The target is an OmpA-like domain-containing protein from the Burkholderiaceae, and the sequence used here may cover only one domain of it.

Target sequence: MLMLLAGCQNTPPKHGLTAAQITALKQAGFHETDEGWEFGINDKVLFETDKFELQPAAQDVITRVASTLLKVGISTVRVYGYTDSTGSDAHNELLSEQRAKAVADELVVAGMARNGLTPIGAGKSHPVADNGTAEGRAQNRRVAIVISTH

The starting design is a 66-residue minibinder: MSEALRRLMAGLGELQRVMVESILRSPGPRFKAMSEDELAEELVDMMFDSPEREYIKQAVREARAQ

A model of the two together, with the target as the first chain:
């Protein structure tokens, strides 16, 4: 006698993402953080120094991010611009905000609805690496696309 | 493609692979002068810190030592 289970024994989390969505994010290269799922793109890939116009390679990556998210029904993301701990706080926070907006605008060009996107200039907050080394500072200079699980 | 760059690509998620492929097609001034071996090391250094990064970094370094 073949018995069908009425549903998955591991029901999707009640916190906004299904198991299928999480699998797609992992396969795409998002990784889990305390806030949810994150994909970071280094500023050297996205922009020229002190600019916020996207480079051609960045446009291709952002287009793939949008199609990946839309394919699995994810339409709400935050876009954080981060800096390292050096330089003028005011300049870095403004530039990080402009960069976050540029990435969000490109996600709209790629087909995501603007009302699902929240660009945030986060400045030097939330370092992911040691600001005391050049390598760590380079990793902190990034834009992160975040899908919140809260 | 050099062995170092191949090992980098083998360890990447889908979006990171798209990124590297796009850089190879349109490297711009920053990446244009790099060899594939130099590019593999540069891209590893830009990856988010993770156990995957350290594994890939070692594989790239081993390929370059040959």
């Amino acid at each position: 006698m073949l018995m069908l289970l009425a549903g998955c024994q591991n029901t999707p989390p009640k916190h906004g993402l299904t198991a299928a969505q999480i699998t797609a994010l992992k396969q795409a290269g998002f990784h889990e953080t305390d806030e949810g799922w994150e994909f970071g793109i280094n500023d050297k890939v996205l922009f020229e120094t002190d600019k916020f116009e996207l480079q051609p390679a960045a446009q291709d990556v952002i287009t793939r991010v949008a199609s990946t998210l839309l394919k699995v029904g994810i339409s709400t993301v935050r876009v954080y611009g981060y800096t390292d701990s050096t330089g003028s706080d005011a300049h870095n926070e403004l530039l990080s905000e402009q960069r976050a907006k540029a990435v969000a605008d490109e996600l709209v060009v790629a087909g995501m609805a603007r009302n699902g996107l929240t660009p945030i200039g986060a400045g030097k907050s939330h370092p992911v690496a040691d600001n005391g080394t050049a390598e760590g500072r380079a990793q902190n200079r990034r834009v992160a696309i975040v899908i919140s699980t809260h | 493609m050099s062995e170092a760059l191949r090992r980098l690509m083998a360890g990447l998620g889908e979006l990171q692979r798209v990124m590297v492929e796009s850089i190879l097609r349109s490297p711009g001034p920053r990446f244009k002068a790099m060899s594939e071996d130099e590019l593999a090391e540069e891209l590893v250094d830009m990856m988010f810190d993770s156990p995957e990064r350290e594994y890939i970094k070692q594989a790239v370094r081993e390929a370059r030592a040959q």

The site on the target includes a hydrophobic patch formed by Ala28, Phe30, Phe39, Ile41, Val45, Val61 and Val65. Charged and polar residues lie around it, among them Asn42, Lys44, Glu48, Asp60, Arg64, Glu135 and Gln139. The starting binder lays its second helix across the patch, while the following loop and third helix reach the target's Lys44. All structures and binding effects here are computed, not measured, and may be mistaken. Each variant is made from the working design, the best so far, and compared with it.

The short version for G13F/E14P/V18F/S22A: better predicted binding. On the binder's second helix, Val18 rests on the target's Asp60 and Arg64, and the larger Phe18 also reaches Val61. Phe13, in the preceding loop, covers target Ala28 and Gly29, where glycine made little contact. Pro14 gives up a salt bridge to target Arg64, and Ala22 a hydrogen bond to target Asp60. Added nonpolar contact may outweigh those losses, though no single mutation can take the credit. All four enter the working design.

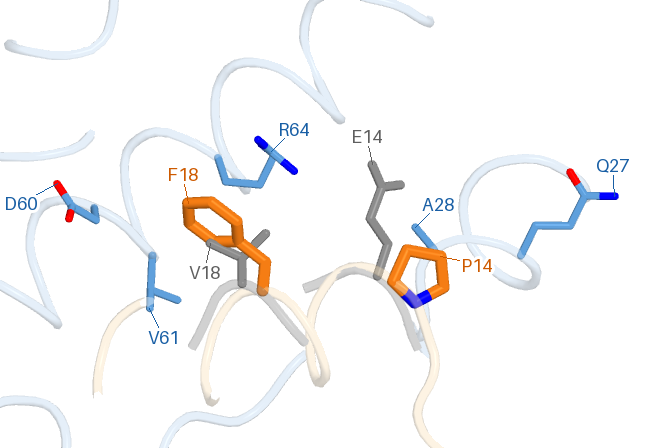
V18F and E14P beside target Gln27, Ala28, Asp60, Val61 and Arg64, with old side chains gray, new ones orange and target residues blue. The close-ups each come from a single predicted structure, whose polar contacts are dashed; a bond that most other predictions lack is treated as absent in the text.

With F31D installed, the design is predicted to be a far inferior binder. Phe31, in the loop after the second helix, lies against the target's Lys44 and Val45. Aspartate forms a salt bridge with the lysine but leaves the valine, and binder Gln16 and Ala22 lose their packing too. An exposed ion pair is apparently a poor substitute for the ring.

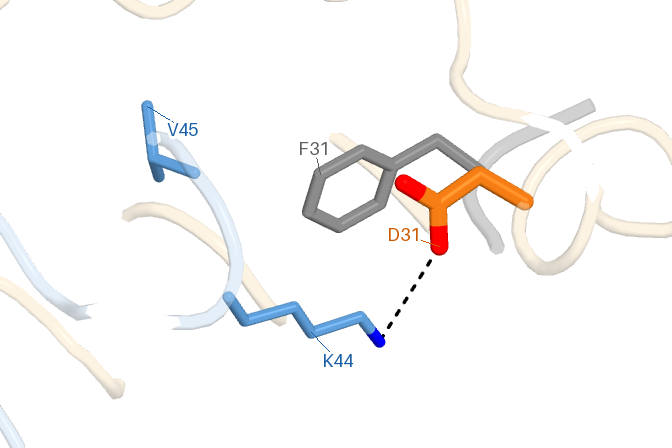
F31D beside target Lys44 and Val45.

Under the M46R variant, the modelled interaction is strongly disfavoured. Met46, on the binder's third helix, only grazes the target's Asn42. Arginine makes more contact, with target Asn42, Lys44 and Ala138, but brings its positive charge close to that of Lys44. Repulsion probably costs more than the extra packing returns.

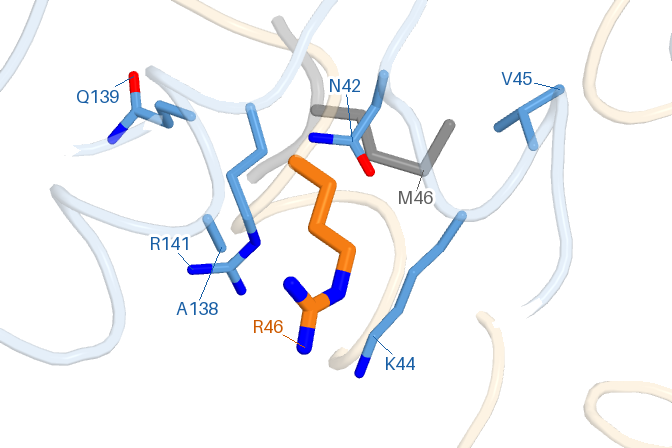
M46R among target Asn42, Lys44, Val45, Ala138, Gln139 and Arg141.

For M19I, the short prediction is better binding. Met19 points from the second helix toward the target's Val45 and Val61, and isoleucine keeps both while adding Phe39. A branched, less flexible side chain seems to fit this hydrophobic patch more snugly, even though binder Asp45 now sits near the like-charged target Glu135. The working design takes on M19I.

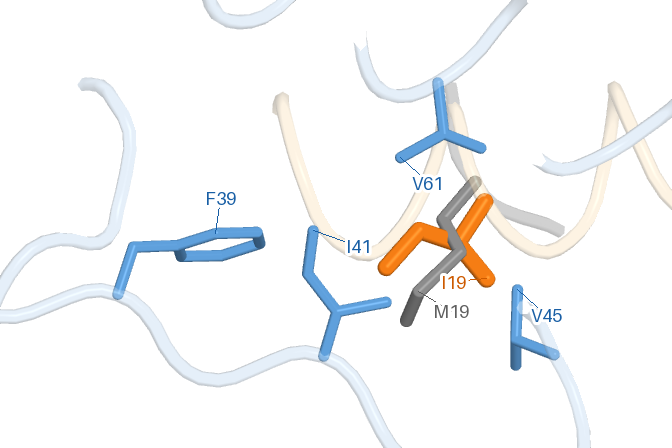
M19I against target Phe39, Ile41, Val45 and Val61.

With F31D/D45S/K57Y installed, the binder is expected to be much weaker. Serine at binder position 45 removes the like-charge pairing with target Glu135, but Tyr57, on the fourth helix, forfeits the lysine's salt bridge to that same glutamate. Neither Tyr57 nor Asp31 holds a steady contact. F31D was damaging alone and could account for much of this, so the other two mutations cannot be judged.

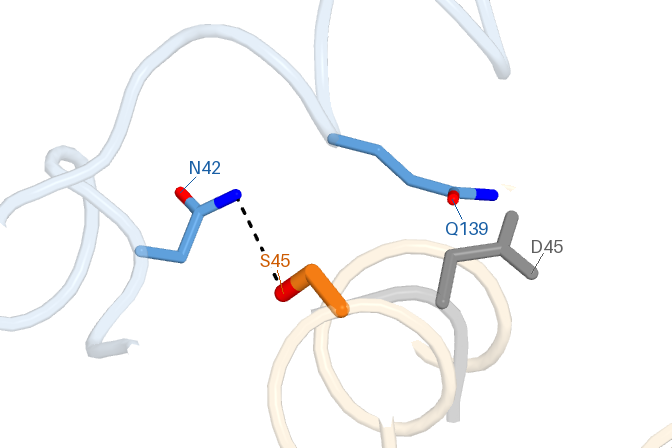
D45S near target Asn42 and Gln139, with the old binder laid onto the new pose.

Under F18D/S26V/D49V, interaction with the target is predicted to be disfavoured. Binder Asp18 forms a salt bridge with target Arg64 but gives up the ring's packing on Asp60 and Val61. In the binder's loops, Val26 moves from target Ala57 to Pro56, and Val49 loses a backbone hydrogen bond to target Gln139. The missing ring is a plausible cause, although the three effects are not separated.

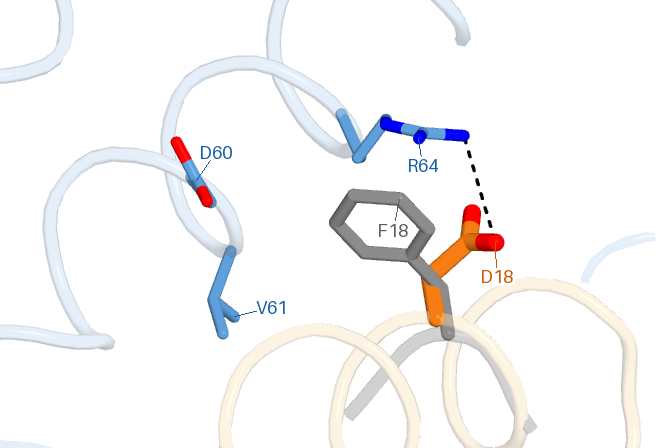
F18D beside target Asp60, Val61 and Arg64.

The short version for A10E/R30Y/I56Q: likely better binding, by prediction. Binder positions 10 and 56 make no steady target contact before or after. In the loop, Tyr30 still leans on target Lys44, losing the arginine's backbone hydrogen bonds but also removing a positive charge from beside the lysine. Its neighbours Pro29 and Phe31 gain packing on target Glu48 and Val45, while binder Glu42 loses its salt bridge to Lys44. A better seated loop may explain the gain, which belongs to the set as a whole. All three are carried forward.

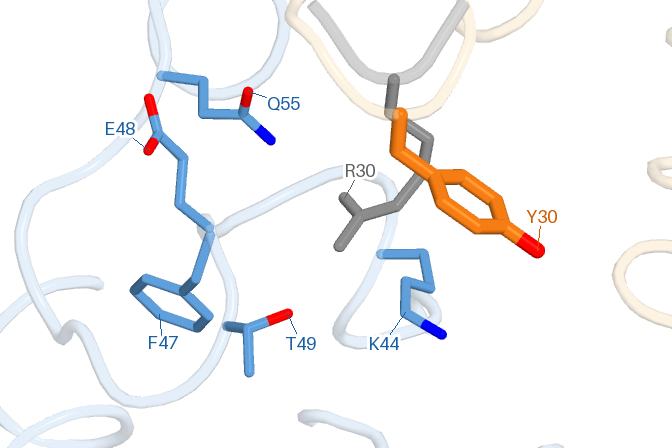
R30Y near target Lys44, Phe47, Glu48, Thr49 and Gln55.

With Q16W/P29R/R53H installed, the model gives a far poorer binder. Binder Trp16 rests on target Phe39, as the glutamine did, and reaches nothing new. Arg29 keeps only a trace of the proline's contact with target Glu48, despite its opposite charge. His53, on the fourth helix, drops the hydrogen bond to target Gln139. Either loss could matter, as could a loop loosened by removing proline.

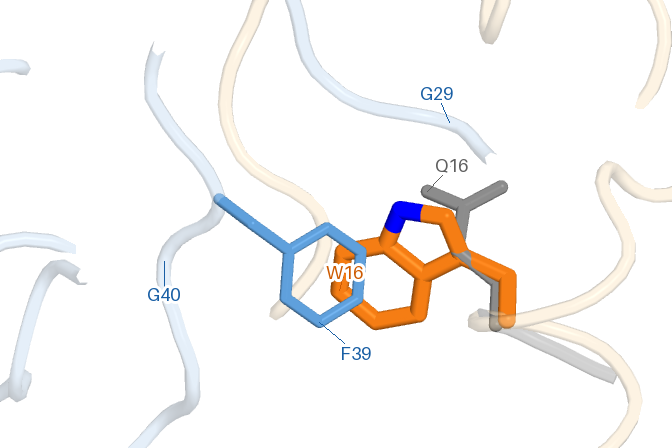
Q16W near target Gly29, Phe39 and Gly40.

Under Q16M/A22L/G28N/M46S, the computed interaction is heavily disfavoured. No reliable placement of the binder emerges, so there are no new contacts to read. In the working design, Gln16 lies on target Phe39, Ala22 on Ala57 and Met46 on Asn42 and Lys44, while Gly28 brushes Gln55. Leucine might crowd the space alanine occupies, and serine might leave a gap, but both explanations are guesses.

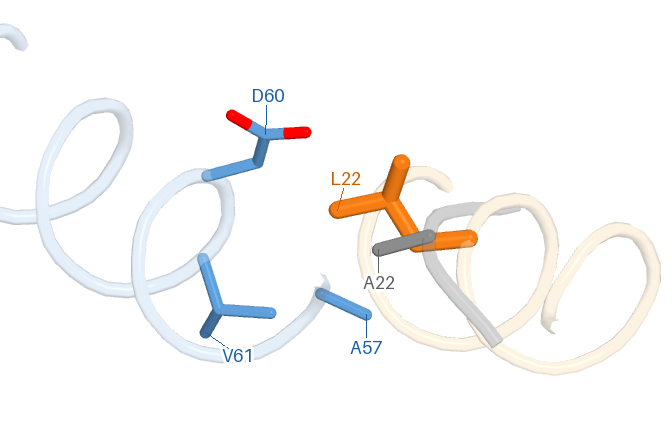
A22L with target Ala57, Asp60 and Val61.

In short, L15R/Y30Q/F31L/D49N is predicted to bind far worse. Leu15, early in the binder's second helix, nestles among target Ala28, Phe30, Phe39, Arg64 and Val65, with a backbone hydrogen bond to Ala28. Arginine lies instead along target Gly29, Phe39 and Gly40, and the pose shifts, pulling binder Phe13 and Pro14 away. Gln30 and Leu31 also lose the aromatic residues' hold on target Lys44 and Val45. New contacts, such as binder Asn49 on target Gln139, evidently do not compensate.

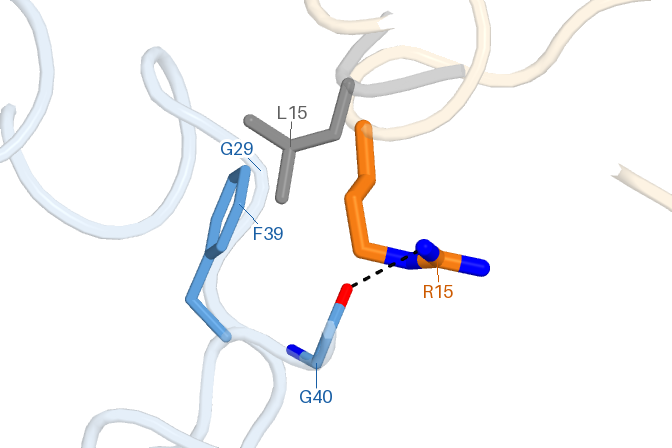
L15R near target Gly29, Phe39 and Gly40, with the old binder laid onto the new pose.

With L15D alone installed, the binder is expected to be greatly inferior. The prediction no longer settles on a dependable pose. Aspartate would put a short, charged side chain into the largely nonpolar pocket lined by target Phe30, Phe39 and Val65, and the cost of stripping away its water is a likely reason.

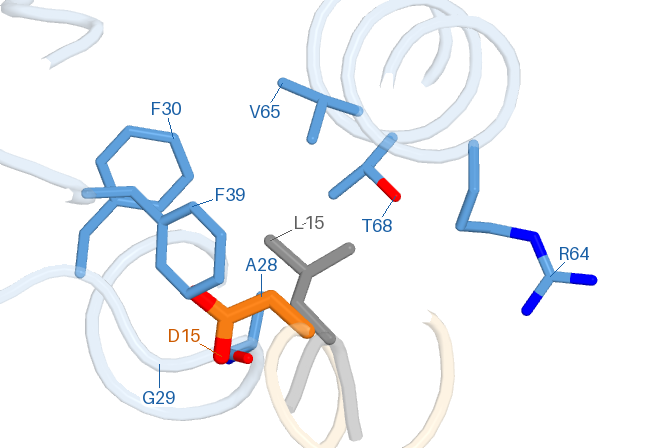
L15D laid onto the earlier design's pose, among target Ala28, Phe30, Phe39, Arg64 and Val65.

Under the L15I variant, the predicted interaction is sharply disfavoured. Isoleucine still touches target Ala28 and Phe39 but loses Phe30, Arg64, Val65 and the backbone hydrogen bond. The pose shifts, and binder Phe13 and Pro14 lift off. Isoleucine matches leucine in size and is similarly hydrophobic, but it branches closer to the backbone, so the pocket appears to select for shape as well.

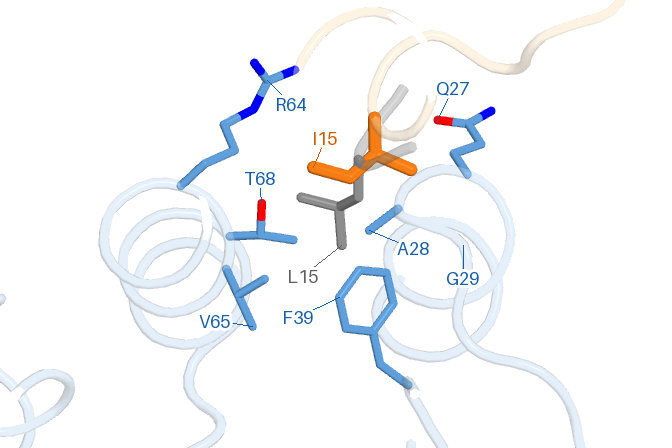
L15I among target Ala28, Phe39, Arg64, Val65 and Thr68.

The short version for P14E: likely no change in predicted binding. This restores the binder's original residue near the start of the second helix. Proline rests on target Ala28, whereas glutamate packs on Gln27 and makes a backbone hydrogen bond with it, and binder Phe13 loses its contact with Ala28. The exchange seems even, suggesting that proline itself is not essential. The working design keeps Pro14.

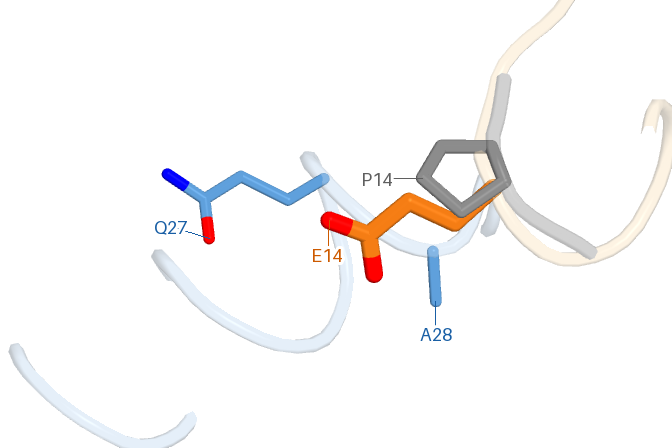
P14E beside target Gln27 and Ala28.

With F18M/S26V/D45E/R53Q installed, the design is modelled as a much weaker binder. Binder Met18 retains target Arg64 but not Asp60 or Val61, and Gln53 loses the hydrogen bond to target Gln139. Binder positions 26 and 45 make only glancing contact either way, and Pro29 leaves target Glu48. The losses at 18 and 53 are the likeliest causes, though neither is isolated here.

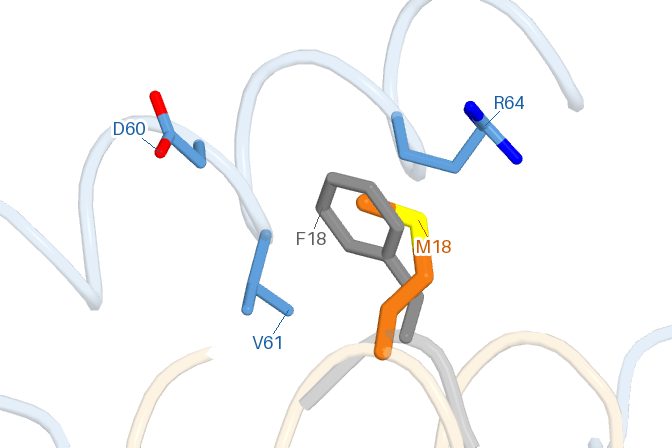
F18M beside target Asp60, Val61 and Arg64.

Under F13S/F18Y/I23L, the interaction is predicted to be about unaffected. Binder Tyr18 covers target Asp60, Val61 and Arg64 just as phenylalanine does, consistent with the ring being what counts. Ser13 trades packing for a hydrogen bond to the backbone of target Ala28, and Leu23 sits more firmly on target Val45. Small gains and losses may cancel, and the working design stays as it is.

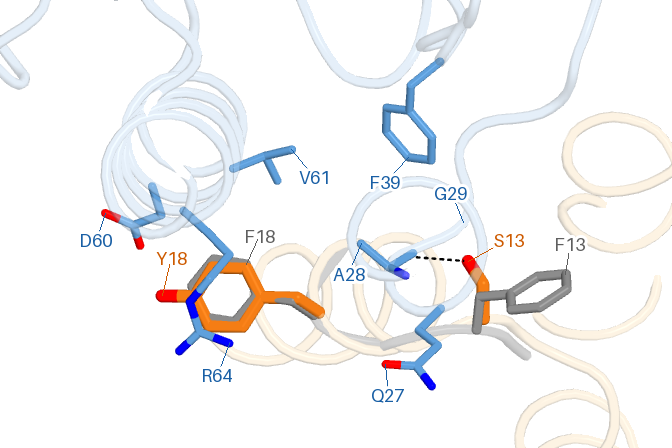
F18Y and F13S with target Ala28, Gly29, Asp60, Val61 and Arg64.

For L15Y/S26I/Y30S, the short prediction is far worse binding. Binder Tyr15 touches target Ala28, Gly29 and Phe39 but misses Phe30, Arg64 and Val65, and Phe13 and Pro14 again come away. Ile26 packs on target Pro56, and Ser30 exchanges packing on target Lys44 for hydrogen bonds to Glu48. Given the single mutations at position 15, a ring that does not fit the leucine's pocket is the leading suspect.

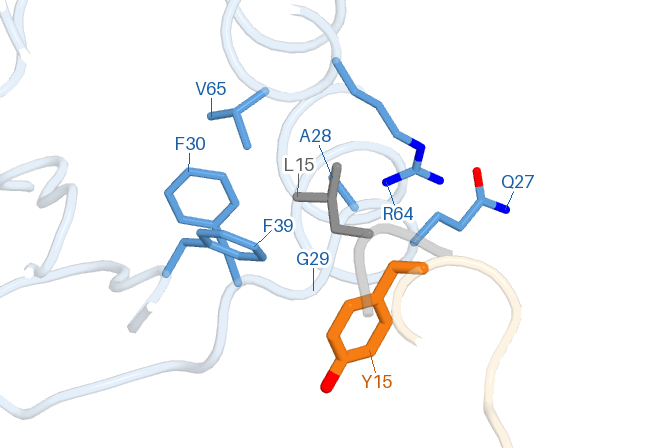
L15Y near target Ala28, Gly29, Phe30, Phe39, Arg64 and Val65.

With P14M installed, the binder is predicted to be inferior. Methionine makes no steady contact where proline rested on target Ala28, and the binder adopts a different pose. Proline and glutamate both keep this end of the helix against the target, but the contacts do not show why methionine fails to.

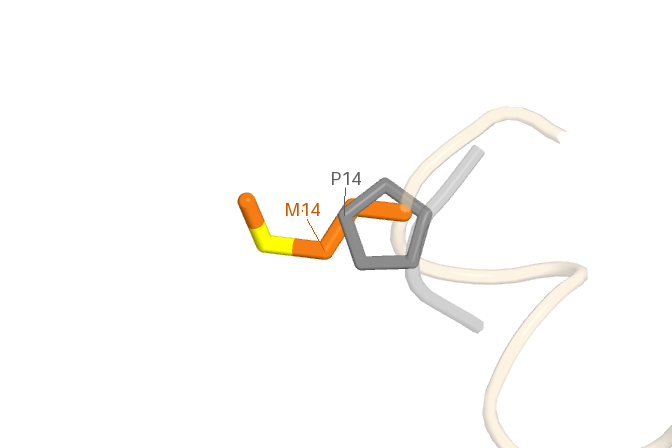
P14M with the old binder laid onto the new pose and no target residue close enough to be drawn.

Under the R25K variant, the computed interaction is essentially unaffected. Lysine, late in the binder's second helix, keeps the salt bridge that arginine makes with target Asp60. Either positive side chain appears to serve, and the working design retains Arg25.

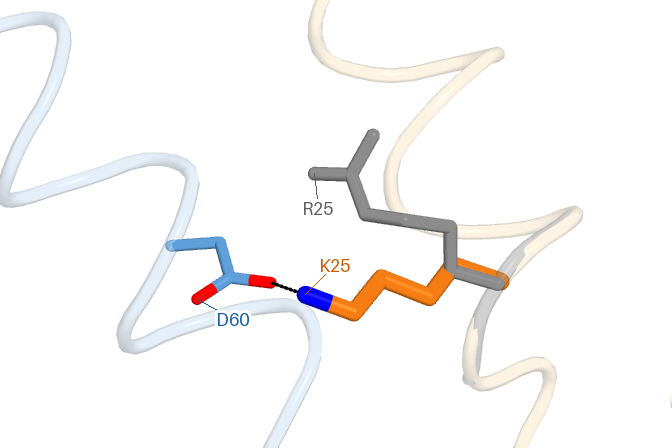
R25K beside target Asp60.

The short version for F18L: far worse predicted binding. Leucine at binder position 18 packs on target Arg64 alone, losing Asp60 and Val61. This single mutation supports what the combined variants suggest: hydrophobicity is not enough here, and a broad, flat ring probably spans the surface best.

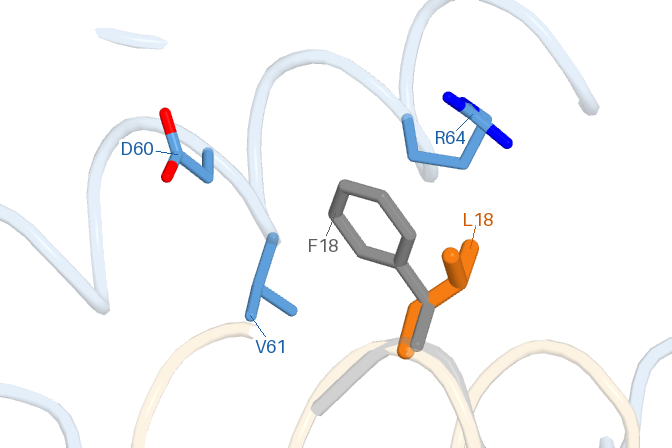
F18L beside target Asp60, Val61 and Arg64.

The best design overall combines G13F/E14P/V18F/S22A, M19I and A10E/R30Y/I56Q. It is predicted to bind far better than the starting design, and its interface is modelled with confidence.

Final sequence: MSEALRRLMEGLFPLQRFIVEAILRSPGPYFKAMSEDELAEELVDMMFDSPEREYQKQAVREARAQ

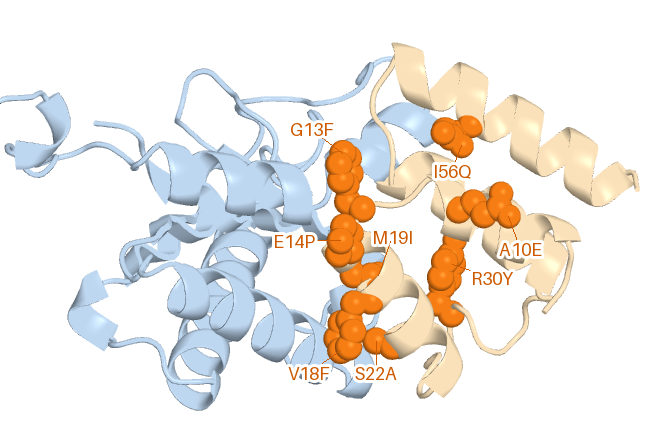
The final complex, with the target pale blue, the binder pale orange and side chains that differ from the start as orange spheres.

The predictions favour a binder whose second helix fits the target's hydrophobic patch closely. Binder position 15 needs leucine in the pocket by target Phe30, Phe39 and Val65, where even isoleucine fares badly. Position 18 calls for an aromatic ring across target Asp60, Val61 and Arg64, either phenylalanine or apparently tyrosine. Position 19 prefers isoleucine to methionine, and in the final model it contacts target Phe39, Ile41, Val45 and Val61.

Around that core, the predictions favour binder Phe31 on target Lys44 and Val45, and accept arginine or lysine at 25 opposite target Asp60, and proline or glutamate at 14. Binder Ala22, Tyr30 and Arg53, the last hydrogen-bonded to target Gln139, are reasonable to keep, although they are only ever changed alongside other positions. The things to avoid are a charge or a different shape at 15, loss of the ring at 18 or 31 even in return for a salt bridge, methionine at 14, and arginine at 46 beside the target's Lys44.